Nanobody mutations against a PUA domain-containing protein

The target, from Candidatus Marsarchaeota group 2: MVIKSWANLNFSTTIKYFKLHFISFKLSKQETDRFKVLLDYIGFDKKKDELWVLKIDKHLKAYLLNNKFPLLFEKDNCIFPTVIAAKTFEGYYSEAMVDQGAKPHILNGADLMAPGILSIDLKDSSNIVVIKSEDGAVLAVGRLVKDFIDSLNRKHGKVAENIHYLNDKLYRLLALRRGS

The starting nanobody: QVQLVESGGGLVQAGGSLRLSCAASGRTFRSFNMGWFRQAPGKEREIVGAIDGLSLETYYADSVRGRVTISRDYAQNTVYLQMNSLKPEDTAVYYCAAAIIVLPDGVTRPSLWDYWGQGTQVTVSS

A model of the two together, with the target as the first chain:
Amino acid sequence: MVIKSWANLNFSTTIKYFKLHFISFKLSKQETDRFKVLLDYIGFDKKKDELWVLKIDKHLKAYLLNNKFPLLFEKDNCIFPTVIAAKTFEGYYSEAMVDQGAKPHILNGADLMAPGILSIDLKDSSNIVVIKSEDGAVLAVGRLVKDFIDSLNRKHGKVAENIHYLNDKLYRLLALRRGS
Amino acid sequence: QVQLVESGGGLVQAGGSLRLSCAASGRTFRSFNMGWFRQAPGKEREIVGAIDGLSLETYYADSVRGRVTISRDYAQNTVYLQMNSLKPEDTAVYYCAAAIIVLPDGVTRPSLWDYWGQGTQVTVSS
């Protein structure tokens, strides 16, 4: 089987532009405490673990567990998990399961629409939703829109904005940071 | 701290089967891309197959396609390589590897994999 979903990345030009933004900095204890609730959930050990920030541009930062594992990103001052973290630490965020028809659209950056949703498990802790397919694959991280309940009840309309998805620009940048 | 330990290697007759296991430690196992590499004497380490940690899609090298299957057991933090219809040319040390992120262009490149086991010997007799 040839893996087509891992192909078709046009990253050579992107590598040149983003390489200057790959400097990471260790956060202080005080700066790390900003994320205390999630860090407690994942078993962050203050004696062994460190949180690092990778400043990608003025509107985009990534937070790396032990300068390796992409845990979170901040986009326009909003905090989201990476798809990598969402898979690792299942159960922390709301989850939406989509049908096979919605899967390729989500993986191309489409917003989460009510007709494509097979099930949804909501958490009250945030407006973040992890978008999954029925085989257990993690596809994307979204932000629930204000009126998402109405969309679900009508089975029509937007439920979440697609913020970050497998093999998007952020995902590719995080991969190339390690490989460059 | 991530550690990978392979087991299940041994001597087997051509046409036979083996299942290799890779026990992983660490809290981040669920998202790891997991791969199996092998190295025969005097040859470079080469990919056998891999499973994507997020999409769950699999990759297999042409030399083993149709004869091997990668699977995962999340409860036991273990990855398996089931090898069937073994040939003498499959004789090698088999290594389990893990990568936090690996792009498709890099899946075959050992240098892009973050963690490695010590290896387990597989010997296929004629």

The site includes target helix residues Ile84, Thr88 and Tyr171 to Leu176, strand residues Leu65 and Phe69, and a loop around Ala137. All structures and outcomes here are computed predictions, untested by experiment.

Numbering runs sequentially along each chain, without an antibody scheme. Mutations are always in the binder, and other residues are the target's unless marked. Each step alters the current lead and is compared with it.

Q: Step 1 changes serine 55 to aspartate, leucine 56 to alanine and threonine 58 to serine. In CDR2, the serine grazes Ala137 and Leu166, the leucine rests on Gly136 and Ala137, and the threonine has no lasting partner. What is this likely to do to binding?

A: Likely diminish it greatly. No reliable pose emerges, so any explanation is tentative: shortening the leucine and adding charge beside a nonpolar patch may both hurt.

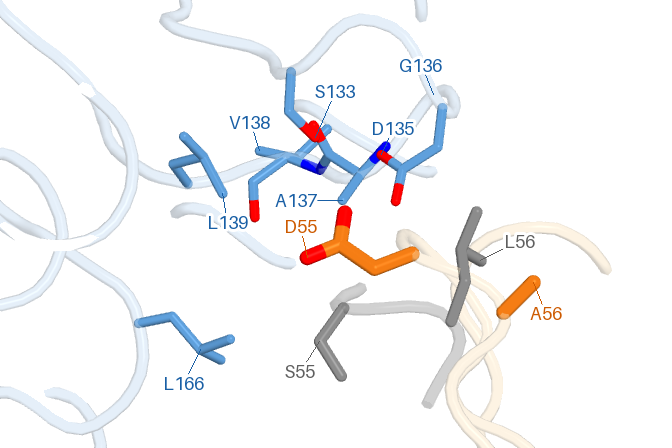
Leucine 56 to alanine and serine 55 to aspartate, overlaid on the earlier pose near Gly136, Ala137 and Leu166, with old side chains gray, new ones orange and target residues blue. Only one of the repeated predictions is pictured each time, with dashes for its possible hydrogen bonds; a bond that most other predictions lack is treated as absent in the text.

Q: Step 2 changes threonine 28 to phenylalanine, arginine 30 to serine and tryptophan 113 to tyrosine. In CDR1, the threonine touches Phe69 and Thr88 and the arginine pairs with Glu90; CDR3's tryptophan has no regular contact. What is the predicted effect on binding?

A: Positive, and this becomes the lead. Binder Phe28 adds Leu65 to its partners, while positions 30 and 113 contribute little contact. Fuller hydrophobic packing plausibly outweighs the lost salt bridge, though no mutation is isolated.

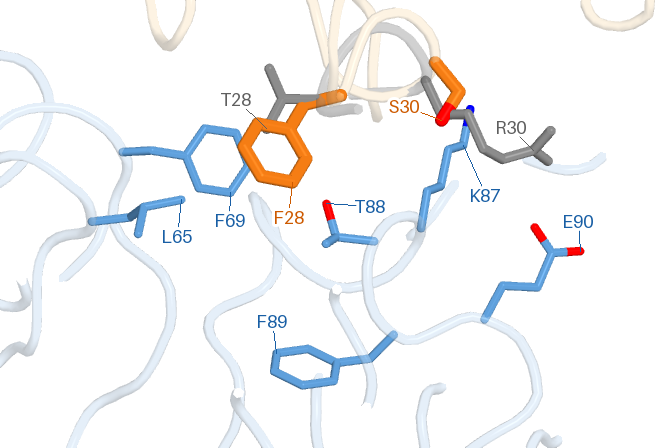
Threonine 28 to phenylalanine and arginine 30 to serine, beside Leu65, Phe69, Thr88 and Glu90.

Q: Step 3 changes valine 102 to tryptophan, glycine 106 to glutamine and leucine 112 to phenylalanine, all in CDR3. The valine and leucine make backbone hydrogen bonds to Tyr171 and Arg178 respectively; the glycine has no steady partner. How is the computed favourability of binding affected?

A: It goes up, and all three carry forward. Both bonds persist and the glutamine merely brushes Ala175, so the contacts leave the gain unexplained.

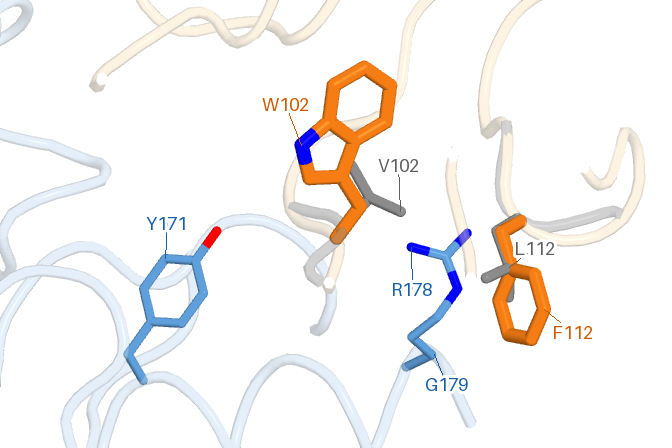
Leucine 112 to phenylalanine and valine 102 to tryptophan, near Tyr171 and Arg178.

Q: Step 4 changes phenylalanine 28 to leucine and serine 55 to tyrosine. The ring lies against Leu65, Phe69 and Thr88; the serine skims Ala137 and Leu166. I can only afford variants predicted to improve binding. Does this qualify?

A: It doesn't; predicted binding falls sharply. The tyrosine meets Leu166, but the leucine loses contact, and binder Phe29 takes over Phe69 and Thr88. CDR1 may need the ring at 28 to sit well.

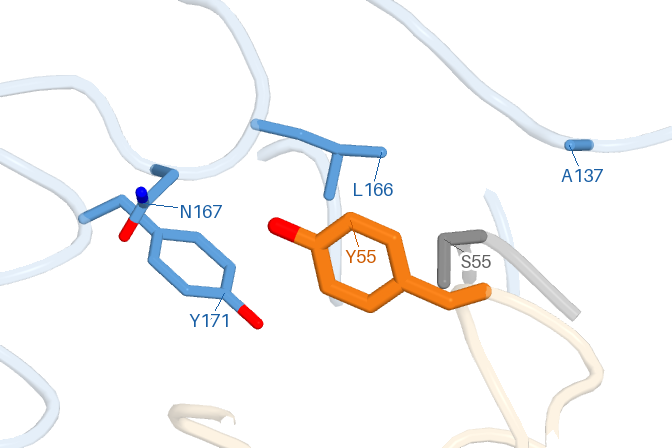
Serine 55 to tyrosine, near Ala137 and Leu166.

Q: Step 5 changes phenylalanine 32 to isoleucine, leucine 56 to isoleucine and leucine 103 to valine. These contact, respectively, Phe69; Gly136 and Ala137; and Tyr171, Arg172, Ala175 and Leu176. What will probably happen to binding?

A: It probably weakens greatly, with no trustworthy pose. All three replacements branch close to the backbone, so they may fit poorly despite being hydrophobic.

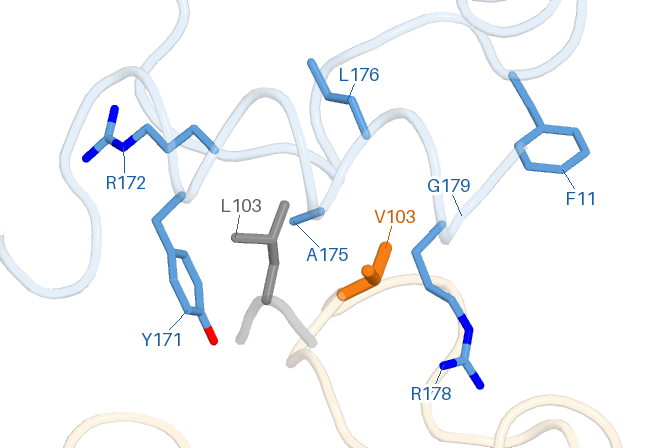
Leucine 103 to valine, beside Tyr171, Arg172, Ala175 and Leu176.

Q: Step 6 changes phenylalanine 32 to tryptophan and isoleucine 100 to methionine. Both touch Phe69, and the isoleucine also meets Lys68. What is the expected effect, in brief?

A: Strongly negative. Methionine keeps both partners, but tryptophan finds none and binder Leu103 loses Tyr171. The larger ring may disturb how the loops sit together.

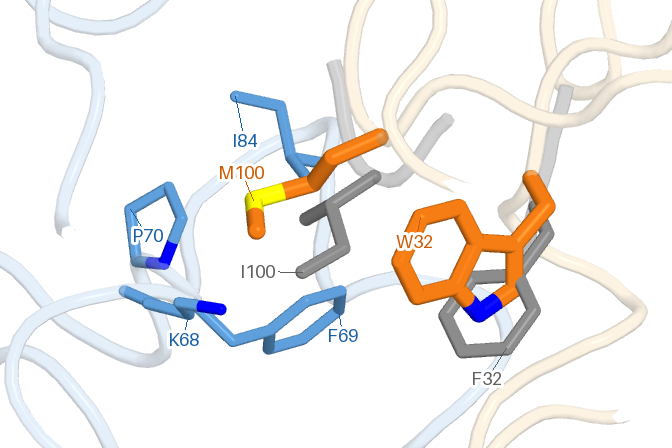
Isoleucine 100 to methionine and phenylalanine 32 to tryptophan, near Lys68 and Phe69.

Q: Step 7 changes tryptophan 102 to leucine and glutamine 106 to tyrosine. The tryptophan's backbone bonds to Tyr171, and the glutamine brushes Ala175. How does the modelled favourability of binding respond?

A: It rises, giving a new lead. The backbone bond survives, the tyrosine settles on Leu176, and binder Phe28 gains Phe89, although binder Phe32 leaves Phe69. The added hydrophobic contacts plausibly help.

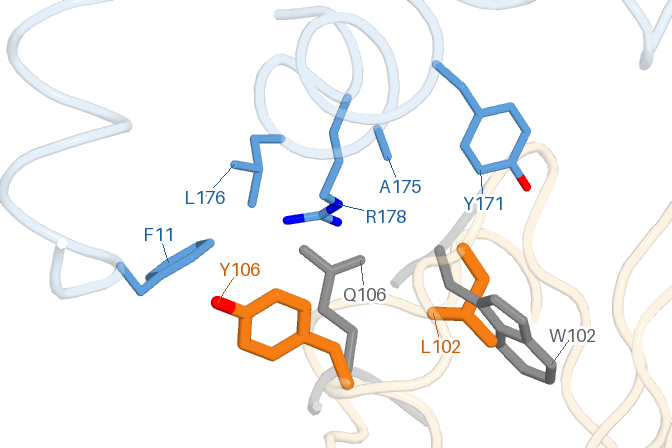
Tryptophan 102 to leucine and glutamine 106 to tyrosine, near Tyr171, Ala175 and Leu176.

Q: Step 8 changes arginine 27 to leucine, phenylalanine 28 to aspartate and serine 111 to aspartate. The arginine pairs with Asp49, the ring covers Leu65, Phe69, Thr88 and Phe89, and the serine grazes Arg178. Does this merit a budget reserved for better binders?

A: No; predicted binding plunges and the pose is uncertain. Removing a salt bridge and putting charge into a hydrophobic patch are both plausible causes.

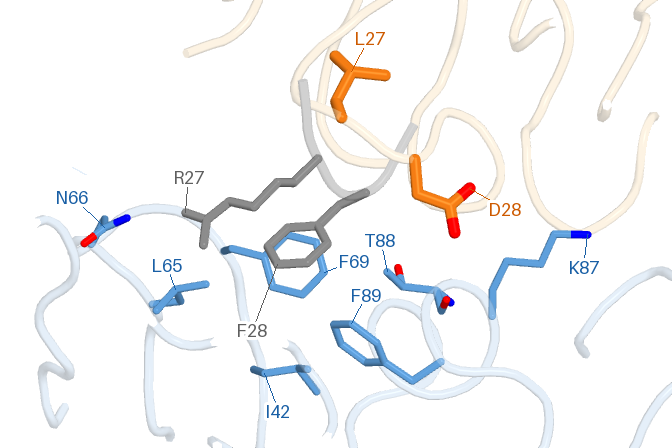
Phenylalanine 28 to aspartate and arginine 27 to leucine, overlaid on the earlier pose near Leu65, Phe69 and Phe89.

Q: Step 9 changes leucine 56 to glycine, leucine 102 to phenylalanine and proline 104 to glutamate. The first covers Gly136 and Ala137, the second bonds to Tyr171 through its backbone, and the proline rests on Asn167. What is binding likely to do?

A: Likely drop steeply. The pose moves, glycine loses contact and glutamate only grazes Ile3, though the backbone bond holds. Lost packing and floppier loops may be responsible.

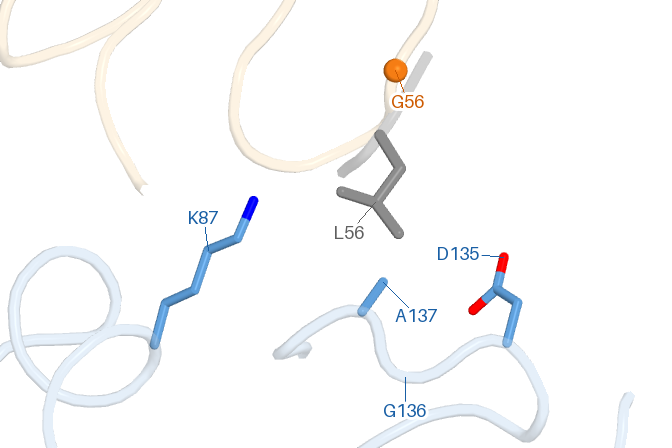
Leucine 56 to glycine, near Gly136 and Ala137.

Q: Step 10 changes leucine 56 to glycine, leucine 102 to valine and phenylalanine 112 to asparagine. The leucines have the partners just described; the ring skims Leu176 and Arg178. What is the predicted effect?

A: Very negative. Glycine again loses contact, valine drops the Tyr171 bond, and asparagine only brushes Arg178. The shared glycine is a suspect, but never appears alone.

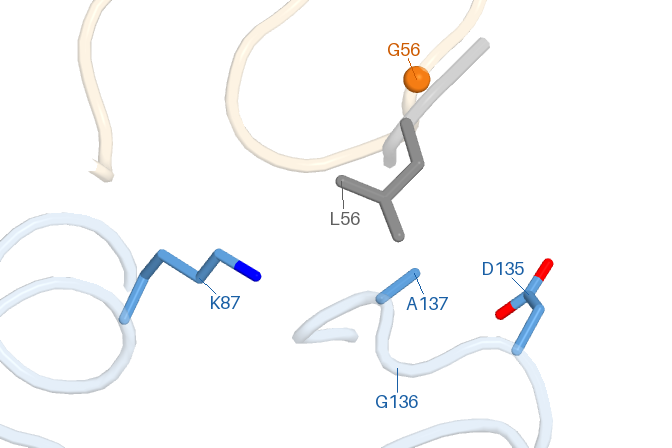
Leucine 56 to glycine, beside Asp135, Gly136 and Ala137.

Q: Step 11 changes serine 31 to asparagine, glycine 53 to serine and phenylalanine 112 to aspartate. The serine touches Lys87 and hydrogen-bonds to Thr88, the glycine grazes Lys87, and the ring skims Leu176 and Arg178. How is computed favourability affected?

A: It goes down. New hydrogen bonds reach Ile84 and Lys87, and aspartate pairs with Arg178, but binder Phe28 loses Phe69 and Phe89. Polar gains, which cost bound water, may not repay lost aromatic packing.

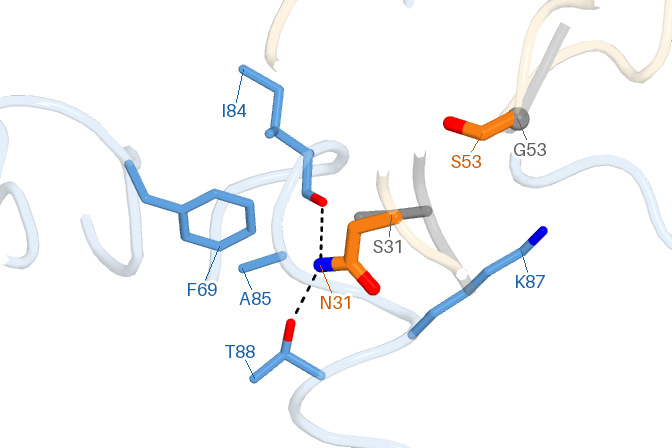
Serine 31 to asparagine and glycine 53 to serine, near Ile84, Lys87 and Thr88.

Q: Step 12 changes phenylalanine 28 to alanine, serine 55 to threonine and tyrosine 106 to glutamine. These respectively cover the Phe69 patch, graze Ala137 and Leu166, and rest on Leu176. If I fund only improvements, does this qualify?

A: It doesn't; modelled binding is far weaker. The pose shifts, alanine loses contact, and the other two barely reach the target. Removing two packed rings probably costs too much.

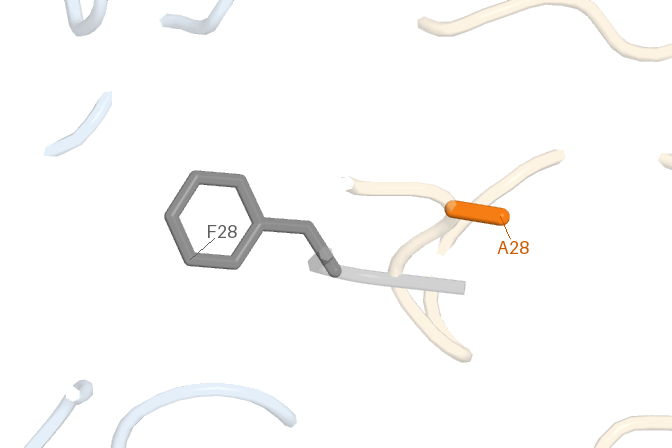
Phenylalanine 28 to alanine, with the old binder overlaid on the new pose and no target residue near enough to draw.

Q: Step 13 changes arginine 27 to phenylalanine, leucine 103 to glycine and tyrosine 106 to leucine. The arginine pairs with Asp49, the leucine lies along the Tyr171 helix, and the tyrosine touches Leu176. What is this likely to do?

A: Likely weaken binding greatly. The salt bridge disappears and glycine scarcely meets the helix. The new leucine finds Phe11, apparently too little compensation.

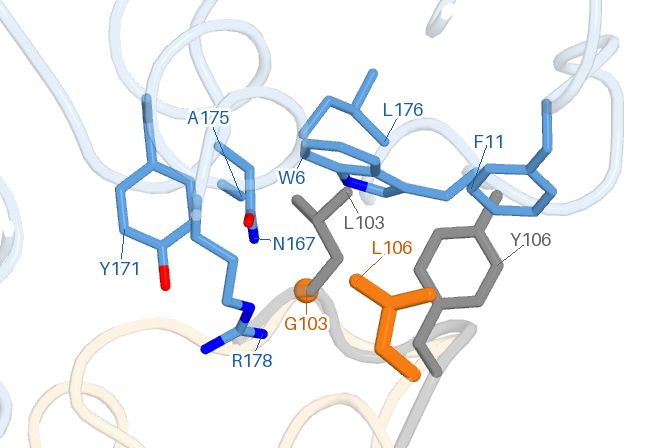
Leucine 103 to glycine and tyrosine 106 to leucine, near Phe11, Tyr171 and Leu176.

Q: Step 14 changes leucine 56 to serine and phenylalanine 112 to glutamine. The leucine covers Gly136 and Ala137; the ring skims Leu176 and Arg178. The expected effect?

A: Negative. Serine loses contact and glutamine just brushes Ala175 and Arg178. Binder Ala50 and Asp52 gain Trp6, but that seemingly cannot replace the nonpolar cover.

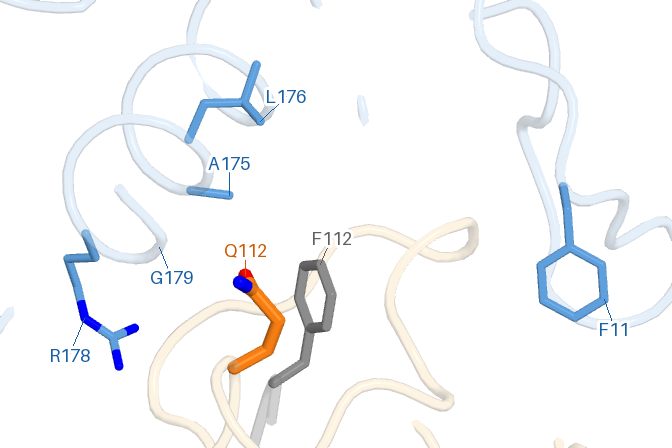
Phenylalanine 112 to glutamine, near Ala175, Leu176 and Arg178.

Q: Step 15 changes serine 30 to alanine and serine 55 to tyrosine. The first grazes Lys87 and Thr88, the second Ala137 and Leu166. What happens to predicted favourability?

A: It falls steeply. Tyrosine reaches Lys103, Leu107, Leu139 and Leu166, while binder Ser31 loses its packing against Thr88. The contacts explain little; as in step 4, bulk at 55 may strain the fit.

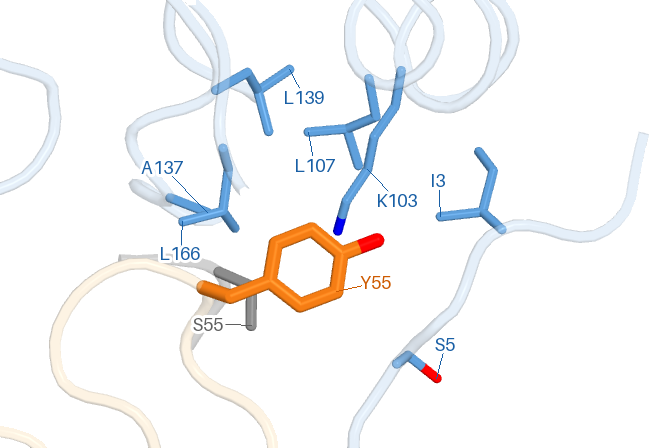
Serine 55 to tyrosine, among Lys103, Leu107, Leu139 and Leu166.

Q: Step 16 changes serine 30 to asparagine and leucine 102 to phenylalanine. The serine grazes Lys87 and Thr88; the leucine's backbone bonds to Tyr171. Does this earn a place on an improvements-only budget?

A: It doesn't; predicted binding declines. Asparagine adds hydrogen bonding to the target backbone at Lys87 and Thr88, and the Tyr171 bond remains, so the contacts do not account for the loss.

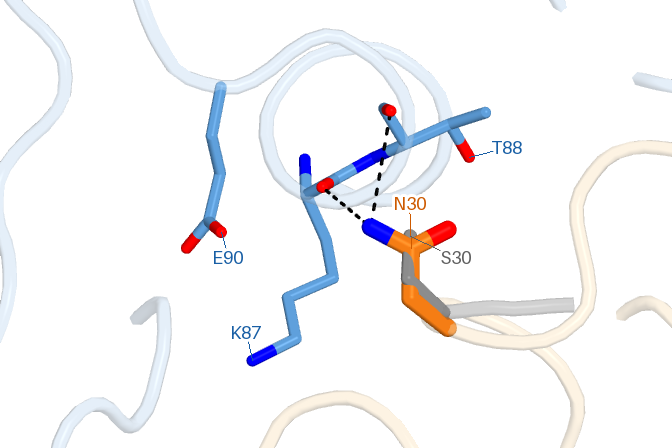
Serine 30 to asparagine, near Lys87 and Thr88.

The best design is that of step 7, with a confidently modelled interface and far better predicted binding than the start. Its new residues are binder Phe28, Ser30, Leu102, Tyr106, Phe112 and Tyr113.

Its sequence: QVQLVESGGGLVQAGGSLRLSCAASGRFFSSFNMGWFRQAPGKEREIVGAIDGLSLETYYADSVRGRVTISRDYAQNTVYLQMNSLKPEDTAVYYCAAAIILLPDYVTRPSFYDYWGQGTQVTVSS

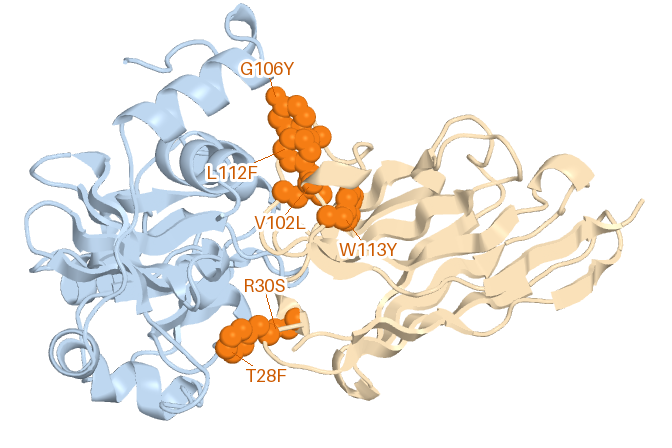
The final complex, with the target pale blue, the binder pale orange and changed side chains as orange spheres.

Since mutations came in groups, the advice for each position is inferred. In CDR1, the predictions favor binder Arg27 opposite Asp49, an aromatic ring at 28 over Leu65, Phe69 and Phe89, and a small hydrogen-bonding residue at 31 beside Thr88. In CDR2, they favor leucine at 56 on Gly136 and Ala137, with serine at 55. In CDR3, they favor leucine at 103 and tyrosine at 106 against the helix from Tyr171 to Leu176, and a backbone bond from 102 to Tyr171. Binder Leu54 and Ile101, never varied, both add hydrophobic contact with Ile84.

The predictions disfavor shrinking these hydrophobic anchors, replacing binder Phe32, adding bulk at 55, making 112 polar, and trading aromatic packing for extra polar bonds.